A nanobody for a helical surface on a VapC toxin

A surface that mixes oily side chains with charged ones poses a chemical problem: a binder must cover the hydrocarbon closely without stripping water from polar groups it cannot then satisfy. The target here, a VapC family toxin of a type II toxin-antitoxin system from Betaproteobacteria, presents such a surface, built mostly of helices with short loops between them.

Target sequence: MPLLDASAILAYLHGEPGWQAVEPAILDGSAYASPVNVAEVLGKLIDRGVPPDDAQASLAILDLKPLPFAAQEATETARLRAQTRSRGLSLGDRACLATARLHGMAVVTADRVWLDLADSLRLDIQCIRPDASASH

Starting nanobody: EVQLVESGGGLVQPGGSLRLSCTASGMIGLVKAIGWYRQAPGNQRELAATIRFYEPPKYADSVKGRFTISRDKNTVYLQMNSLKPEDTAVYYCHLSRYVLGEGLLDYWGQGTQVTVSS

Computed backbone of the complex, before any changes:
């Protein structure tokens, strides 16, 4: 069951490179997201001029399955800070990874840097970005 | 690029029913509305029914009570009951979405013919 980070969700919504890799999980209803990353996506849509009600509606149509972000997720997010300090991950990035680790989920992201963390975090991480030389 | 594929049109007798479907594919994030417009011979294209998310469906006065629009994920349906000859038209699937840097854009299917004749 894939857990999408904010970058994967935004790539799908905007049609950014790699968005096709996200689509099957959206269409078959298997995609999950943390409320932390949903908030991040909504904020970025609003910053780019999408009215708040339309941003919320666009997210709701995706029917992303929510996961809790409670004390155990918050604690795990803090634990990941030491393990990811040299990589410059945001709070939202660590929240996604922590949630995936606690729930045993694969992560889907547009950020290739996360692939370097898969072994050390014991996570299944998929990057949606195709090879830069890919055909049109 | 958004692609809209309609199906379900055809020839039907007055009083009959048809169900149109439209499947959206491609870059379909940030959808504001999806629905159906129609164009009868010699007329301008006009709204038949549309869904804006988190709002009740909107219908043209001429089809209220007879047509029902519904959506299942990326597919939208138009159930057309009690069809009349004046419903004869090409029915076009319509989608509007927000595109970064472009604002709200409209997309159209190729259309499906509905003919109501005795």
């Amino acid at each position: 069951m894939p857990l999408l980070d904010a970058s994967a969700i935004l790539a799908y919504l905007h049609g950014e490179p790699g968005w096709q890799a996200v689509e099957p999980a959206i269409l078959d209803g298997s995609a999950y997201a943390s409320p932390v990353n949903v908030a991040e996506v909504l904020g970025k849509l609003i910053d780019r001029g999408v009215p708040p009600d339309d941003a919320q509606a666009s997210l709701a149509i995706l029917d992303l399955k929510p996961l809790p972000f409670a004390a155990q997720e918050a604690t795990e997010t803090a634990r990941l800070r030491a393990q990811t300090r040299s990589r410059g991950l945001s709070l939202g990035d660590r929240a996604c990874l922590a949630t995936a680790r606690l729930h045993g989920m694969a992560v889907v992201t547009a950020d290739r840097v996360w692939l370097d963390l898969a072994d050390s975090l014991r996570l299944d991480i998929q990057c949606i970005r195709p090879d830069a030389s890919a055909s049109h | 690029e958004v692609q809209l594929v309609e199906s379900g049109g055809g020839l039907v007798q007055p009083g009959g029913s048809l169900r149109l479907s439209c499947t959206a594919s491609g870059m379909i994030g940030l959808v504001k509305a999806i629905g159906w417009y129609r164009q009868a011979p010699g007329n301008q294209r006009e709204l038949a029914a549309t869904i804006r998310f988190y709002e009740p469906p909107k219908y043209a006065d001429s089809v209220k009570g007879r047509f029902t629009i519904s959506r299942d994920k990326n597919t939208v349906y138009l159930q057309m009951n009690s069809l009349k000859p004046e419903d004869t038209a090409v029915y076009y699937c319509h989608l509007s979405r927000y595109v970064l840097g472009e604002g709200l854009l409209d997309y159209w299917g190729q259309g499906t013919q509905v003919t109501v004749s005795s």

Residues are numbered sequentially along each chain, not by an antibody scheme, and CDR1 to CDR3 are the nanobody's binding loops. All structures and effects on binding described here come from computer prediction, not from experiment. Each step mutates the incumbent, the best design so far, and is compared with it.

Problem: In step 1, what comes of changing glycine 26 to valine in CDR1?

Solution: The mutation is computed to be neutral, so the starting design remains the incumbent. Gly26 only grazes the target's Trp19 and Glu23, while valine rests against Trp19. The binder's Met27 trades target Gly15 for Tyr12, and its Lys73 loses a hydrogen bond to the backbone of target Leu27. The small gain and the loss may cancel.

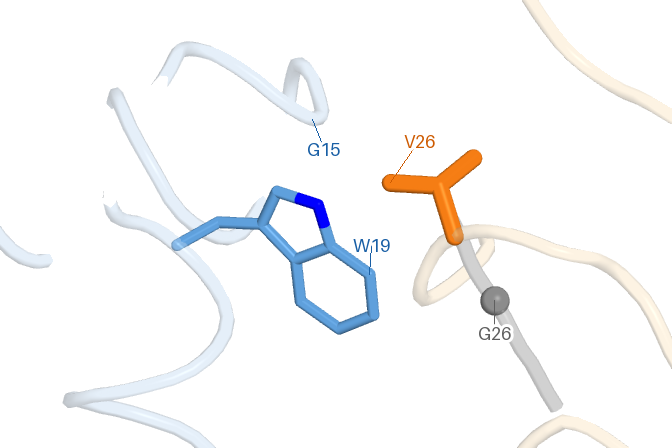
Glycine 26 to valine near Gly15 and Trp19, with the old side chain gray, the new one orange and target residues blue. In every panel, a dashed line is a polar contact in that particular model; the description keeps to bonds found in a majority of the models.

Problem: Step 2 changes leucine 100 to phenylalanine in CDR3. How does the design fare?

Solution: This is computed to be favorable, and Phe100 is carried forward. Leucine lies against the target's Arg48 alone. Phenylalanine adds His14 and Leu45, along with a backbone hydrogen bond to His14, although the binder's Lys73 loses its bond to target Leu27. A broad, flat ring probably spans these side chains better, and aromatic faces pair well with arginine and histidine.

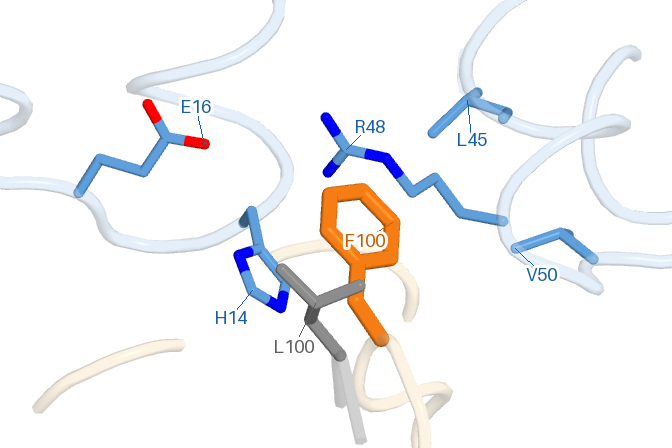
Leucine 100 to phenylalanine, with target His14, Glu16, Leu45, Arg48 and Val50.

Problem: What happens in step 3, which combines glycine 26 to tryptophan and isoleucine 28 to tyrosine in CDR1 with tyrosine 98 to tryptophan in CDR3?

Solution: Together they are computed to be favorable, and all three enter the incumbent. Where glycine merely brushes the target's Trp19, Trp26 covers Tyr12, Leu13, His14, Gly15 and Trp19. Ile28 has no lasting contact, but Tyr28 reaches target Tyr12, Ile26, Leu27, Ile61 and Leu62. Trp98 keeps tyrosine's packing on Val50, Pro51 and Asp54 and its hydrogen bond to Asp54. At target His14, the binder loses Leu30's contact and Phe100's hydrogen bond. Burying more nonpolar surface plausibly outweighs those losses, though this step cannot credit any one mutation.

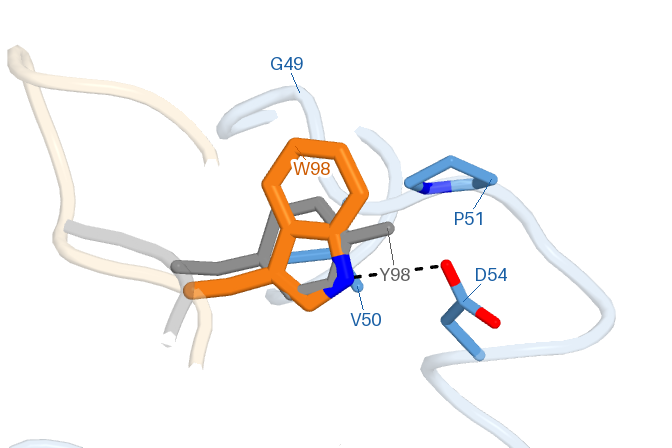
Tyrosine 98 to tryptophan, with target Gly49, Val50, Pro51 and Asp54.

Problem: Step 4 takes arginine 97 to asparagine in CDR3. What is the effect?

Solution: The change is computed to be strongly unfavorable, and Arg97 stays. The variant has no reliably predicted pose. In the incumbent, arginine only skims the target's Leu13 and His14, too little to explain such a drop. It does hydrogen bond to the Leu13 backbone in the starting design, so its long reach may matter.

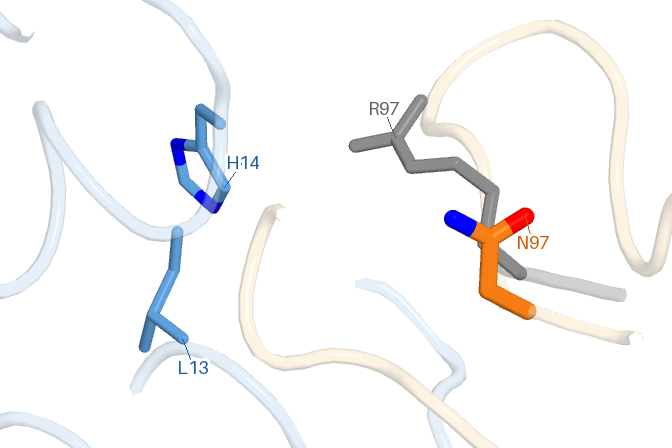
Arginine 97 to asparagine, with target Leu13 and His14.

Problem: What follows from tyrosine 54 to proline in CDR2, in step 5?

Solution: Proline is computed to be favorable and joins the incumbent. Both residues sit against the target's Ala57, so the local contact does not explain the gain. Elsewhere, the binder's framework residue Asn74 acquires a hydrogen bond to target Glu23. Because proline restricts its own backbone, it may steady CDR2 in a shape that suits the complex.

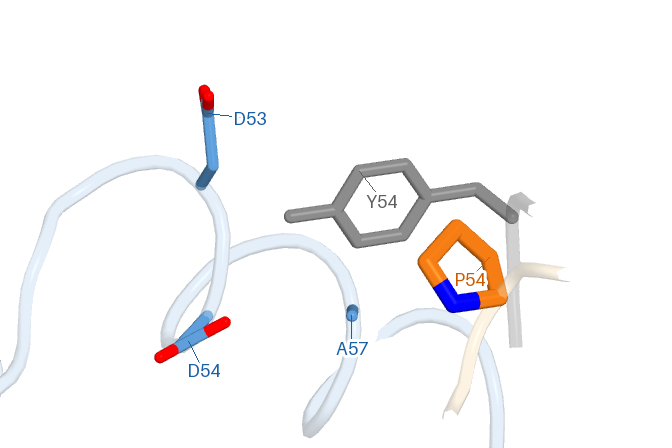
Tyrosine 54 to proline, with target Asp53, Asp54 and Ala57.

Problem: In step 6, how does returning tyrosine 28 to isoleucine turn out?

Solution: The reversal is computed to be highly unfavorable, so Tyr28 is kept. In this incumbent, tyrosine nestles among the target's Tyr12, Leu27 and Ile61. Isoleucine hardly reaches Tyr12, and the bond from binder Asn74 to target Glu23 disappears. Isoleucine is hydrophobic too, so this patch seems to need the ring's length and shape as well.

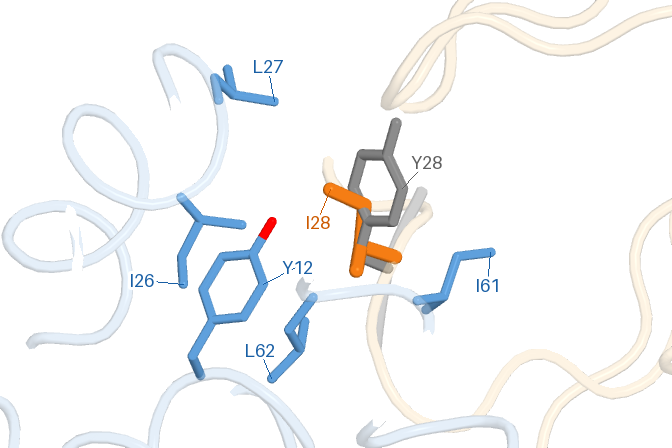
Tyrosine 28 to isoleucine, with target Tyr12, Ile26, Leu27, Ile61 and Leu62.

Problem: Step 7 changes tryptophan 26 to isoleucine. What does that do?

Solution: It is computed to be very unfavorable, and the incumbent stands. Trp26 lies across the target's Tyr12 to Gly15 stretch and Trp19, and here it also hydrogen bonds to the Tyr12 backbone. Isoleucine keeps no stable contact. It offers neither the wide face of tryptophan's indole ring nor its NH donor, which likely accounts for the loss.

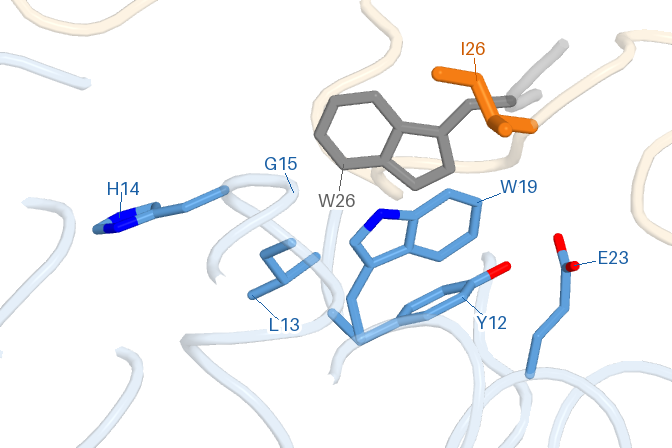
Tryptophan 26 to isoleucine, with target Tyr12 to Gly15, Trp19 and Glu23.

Problem: What results when step 8 returns tryptophan 26 to glycine?

Solution: This is computed to be unfavorable, and Trp26 remains. Its packing and hydrogen bond give way to a faint touch on the target's Trp19. The binder's Tyr28 leaves target Leu27, and Asn74 swaps its Glu23 bond for contact with Leu27. A new salt bridge from binder Lys73 to target Asp63 does not make up the difference. The indole appears to contribute in its own right, though the contacts do not settle why glycine costs less than isoleucine.

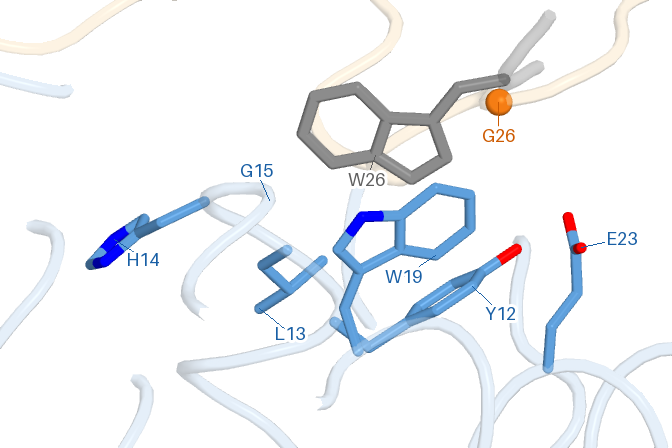
Tryptophan 26 to glycine, with target Tyr12 to Gly15, Trp19 and Glu23.

Problem: Step 9 joins tryptophan 26 to phenylalanine with phenylalanine 100 to methionine and glycine 101 to phenylalanine. Where does that lead?

Solution: The set is computed to be sharply unfavorable, and none of it is retained. Phe26 holds only the target's Gly15 and Trp19, without the hydrogen bond to Tyr12. Met100 keeps His14 and Arg48 but misses Leu45. Phe101 meets Arg48, where glycine has no firm contact, while binder Asn74 loses its bond to Glu23. Thinner coverage at 26 and 100 may be responsible, but the mutations cannot be judged separately.

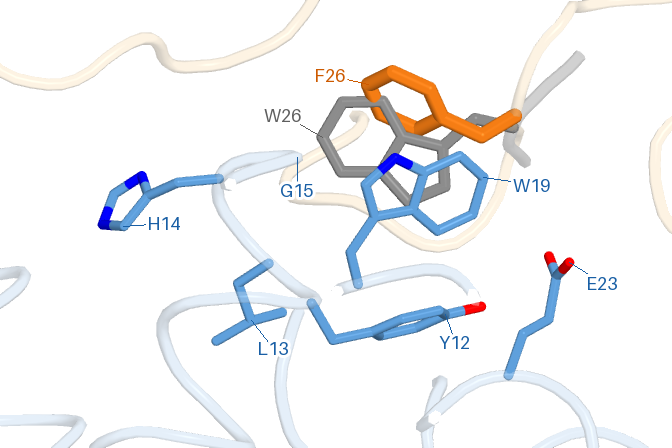
Tryptophan 26 to phenylalanine, with target Tyr12 to Gly15, Trp19 and Glu23.

Problem: In step 10, what is the effect of valine 31 to glycine in CDR1?

Solution: Glycine is computed to be severely unfavorable, leaving the incumbent unchanged. No dependable pose emerges. Val31 is only in light contact with the target's Ser58 and Ile61, so lost contacts say little about the size of the drop. Removing the side chain may loosen the loop that carries Trp26 and Tyr28.

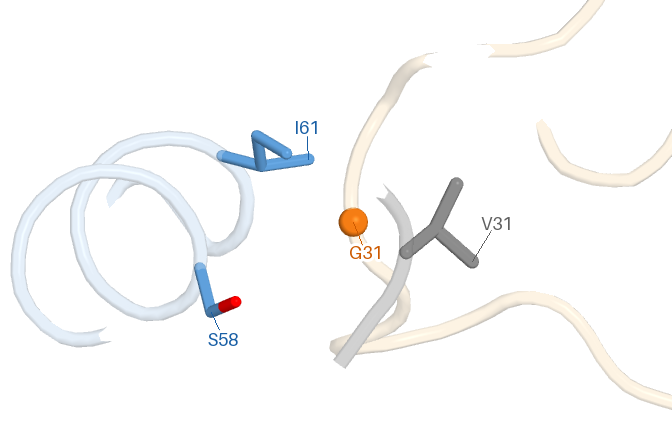
Valine 31 to glycine, laid onto the incumbent's pose, with target Ser58 and Ile61.

Problem: Step 11 changes tyrosine 28 to phenylalanine. How does it compare?

Solution: Removing the hydroxyl is computed to be unfavorable, so tyrosine stays. Phenylalanine retains the target's Tyr12, Leu27 and Ile61 and adds Ile26 and Leu62. The binder's Lys73 regains its backbone bond to target Leu27, while Asn74 loses its bond to Glu23. These contacts give no clear reason for the result, but they show that touching more residues need not improve a design.

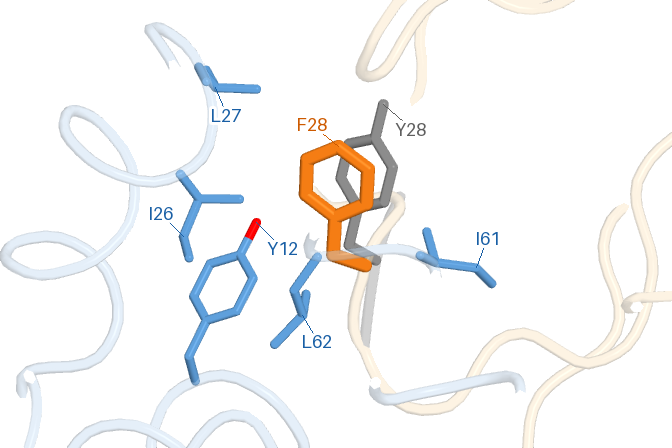
Tyrosine 28 to phenylalanine, with target Tyr12, Ile26, Leu27, Ile61 and Leu62.

Problem: What comes of tyrosine 28 to arginine, leucine 30 to histidine and arginine 97 to asparagine, made together in step 12?

Solution: The combination is computed to be heavily unfavorable and is dropped. The variant cannot be placed with confidence. In the incumbent, Tyr28 covers its nonpolar patch, Leu30 lies on the target's Leu13 and Leu45, and Arg97 hydrogen bonds to the Leu13 backbone. Polar groups probably suit those oily surfaces poorly, but Asn97 alone has a similar effect in step 4, so the cost of the other two is unknown.

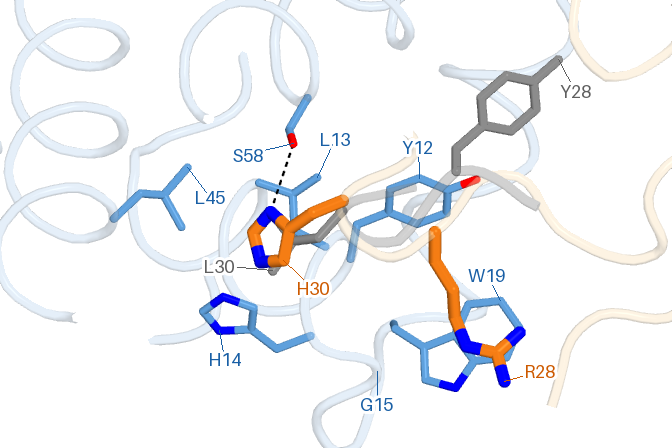
Tyrosine 28 to arginine and leucine 30 to histidine, with target Tyr12 to Gly15, Trp19, Leu45 and Ser58.

Problem: In step 13, how does valine 31 to alanine fare?

Solution: Alanine is computed to be unfavorable, though less so than glycine, and Val31 is kept. Like valine, it just brushes the target's Ser58 and Ile61. The binder's Tyr28 slips off target Leu27, Asn74 moves against that residue, and Lys73 forms a salt bridge with target Asp63. The trend suggests that bulk at 31 helps seat CDR1.

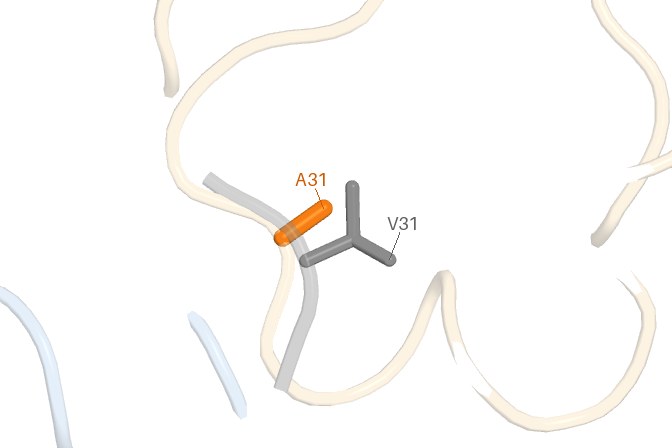
Valine 31 to alanine, with no target residue close enough to be drawn.

Problem: Step 14 takes proline 54 to isoleucine. What happens?

Solution: The swap is computed to be markedly unfavorable, and Pro54 holds its place. Isoleucine still touches the target's Ala57, and binder Tyr28 even gains target Ile26, so contacts do not account for the decline. Since tyrosine, isoleucine and proline all reach Ala57, proline's advantage may lie in its compactness or its constrained backbone.

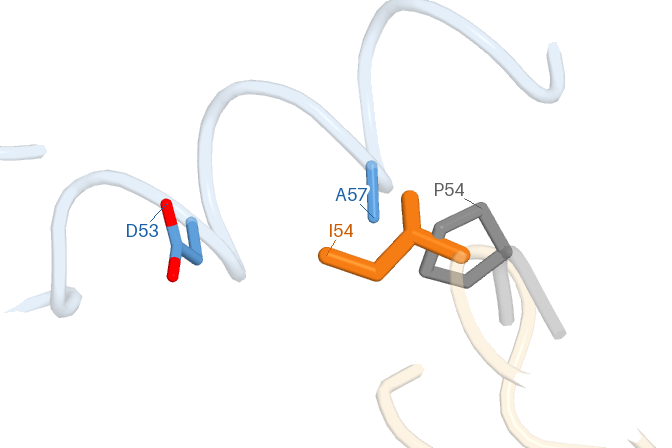
Proline 54 to isoleucine, with target Asp53 and Ala57.

Problem: What follows in step 15 from glycine 29 to proline, tryptophan 98 to phenylalanine and phenylalanine 100 to glycine?

Solution: This trio is computed to be strongly unfavorable, and the incumbent continues. The prediction yields no trustworthy pose. Gly29 lies lightly against the target's Tyr12 and Leu13, where proline could distort the loop. Phe98 lacks a side-chain donor to replace tryptophan's bond to target Asp54, and Gly100 has no side chain to cover His14, Leu45 and Arg48. Any of these could contribute.

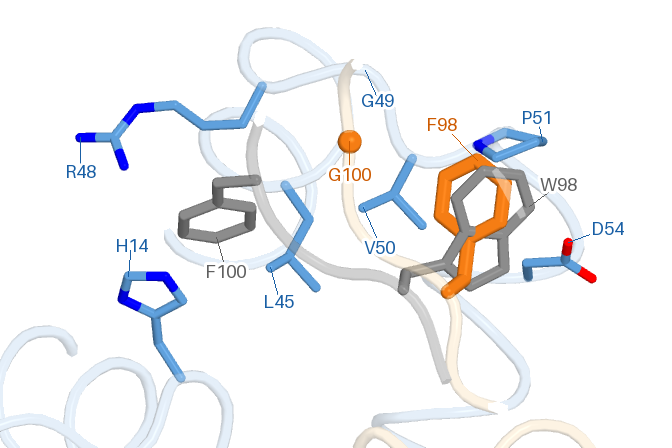
Tryptophan 98 to phenylalanine and phenylalanine 100 to glycine, laid onto the incumbent's pose, with target His14, Leu45, Arg48 to Pro51 and Asp54.

Problem: Step 16 changes lysine 32 to serine in CDR1. What is the result?

Solution: Serine is computed to be unfavorable, so Lys32 stays. Lysine lies against the target's Asp54 and forms a salt bridge with it, whereas short, uncharged serine scarcely reaches it. The binder's Arg52 bridges to Asp54 instead, Arg71 pairs with target Asp63, and Val31 makes a backbone bond to Ser58, while Asn74 loses Glu23. The new pairings apparently cannot replace a well-placed lysine.

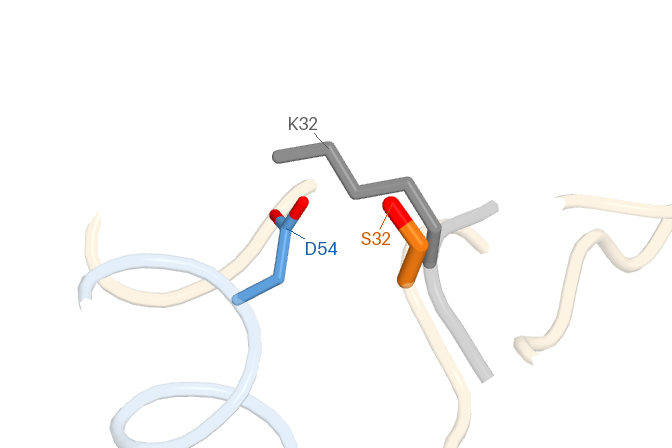
Lysine 32 to serine, with target Asp54.

Problem: In step 17, what comes of valine 31 to leucine?

Solution: The mutation is computed to be favorable, and this variant becomes the incumbent. Where valine only grazes the target's Ser58 and Ile61, leucine settles onto Ile61 and its backbone hydrogen bonds to Ser58. The longer side chain probably closes a gap, consistent with the rising order of glycine, alanine, valine and leucine here.

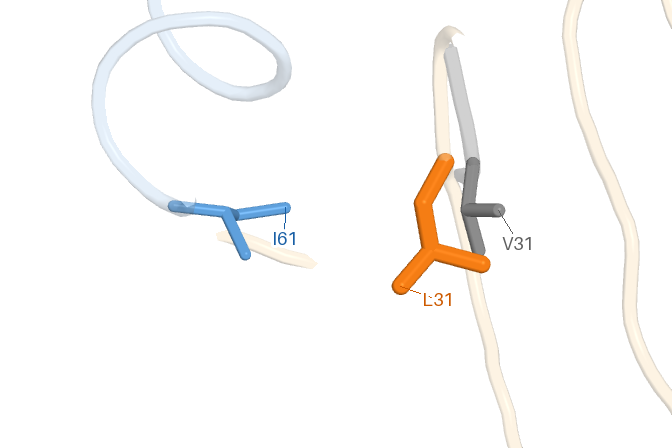
Valine 31 to leucine, with target Ile61.

The best design overall is the one from step 17, which differs from the start at Trp26, Tyr28, Leu31, Pro54, Trp98 and Phe100. It is computed to be far more favorable than the starting nanobody, and its interface is predicted with confidence.

Final nanobody: EVQLVESGGGLVQPGGSLRLSCTASWMYGLLKAIGWYRQAPGNQRELAATIRFPEPPKYADSVKGRFTISRDKNTVYLQMNSLKPEDTAVYYCHLSRWVFGEGLLDYWGQGTQVTVSS

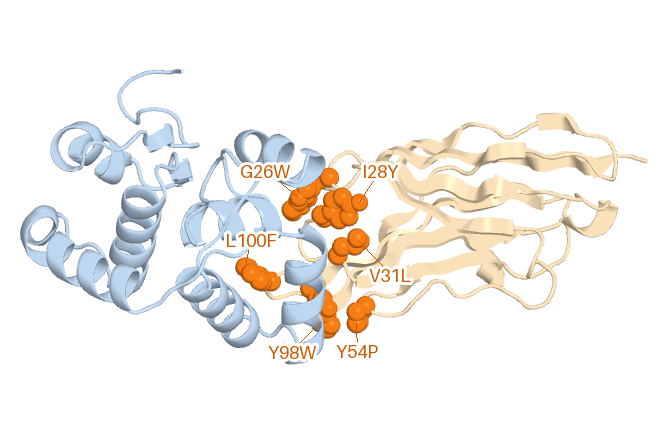
The whole final complex, with the target pale blue, the binder pale orange and side chains that differ from the start as orange spheres.

The predictions favor a binder whose CDR1 covers the target's nonpolar surface with large, well-fitted side chains. Position 26 does best with tryptophan, spanning target Tyr12 to Gly15 and Trp19 and bonding to the Tyr12 backbone. Position 28 prefers tyrosine, even over phenylalanine, against target Tyr12, Leu27 and Ile61. Position 31 prefers leucine against Ile61. Binder Leu30 and Phe53 add cover on target Leu13 and Leu45 and on Ile61, respectively, though neither is tested alone.

Elsewhere, the predictions favor proline at 54 beside target Ala57 and phenylalanine at 100 against His14, Leu45 and Arg48. The target's Asp54 is best met by lysine at 32, supported by a ring at 98 that can donate a hydrogen bond, although tryptophan is not shown to beat tyrosine there. Arginine at 97, which reaches the target's Leu13 backbone, is worth keeping. The changes to avoid are smaller side chains at 26, 28 and 31, isoleucine at 54, and short, uncharged replacements at 32 and 97, even when new contacts appear elsewhere.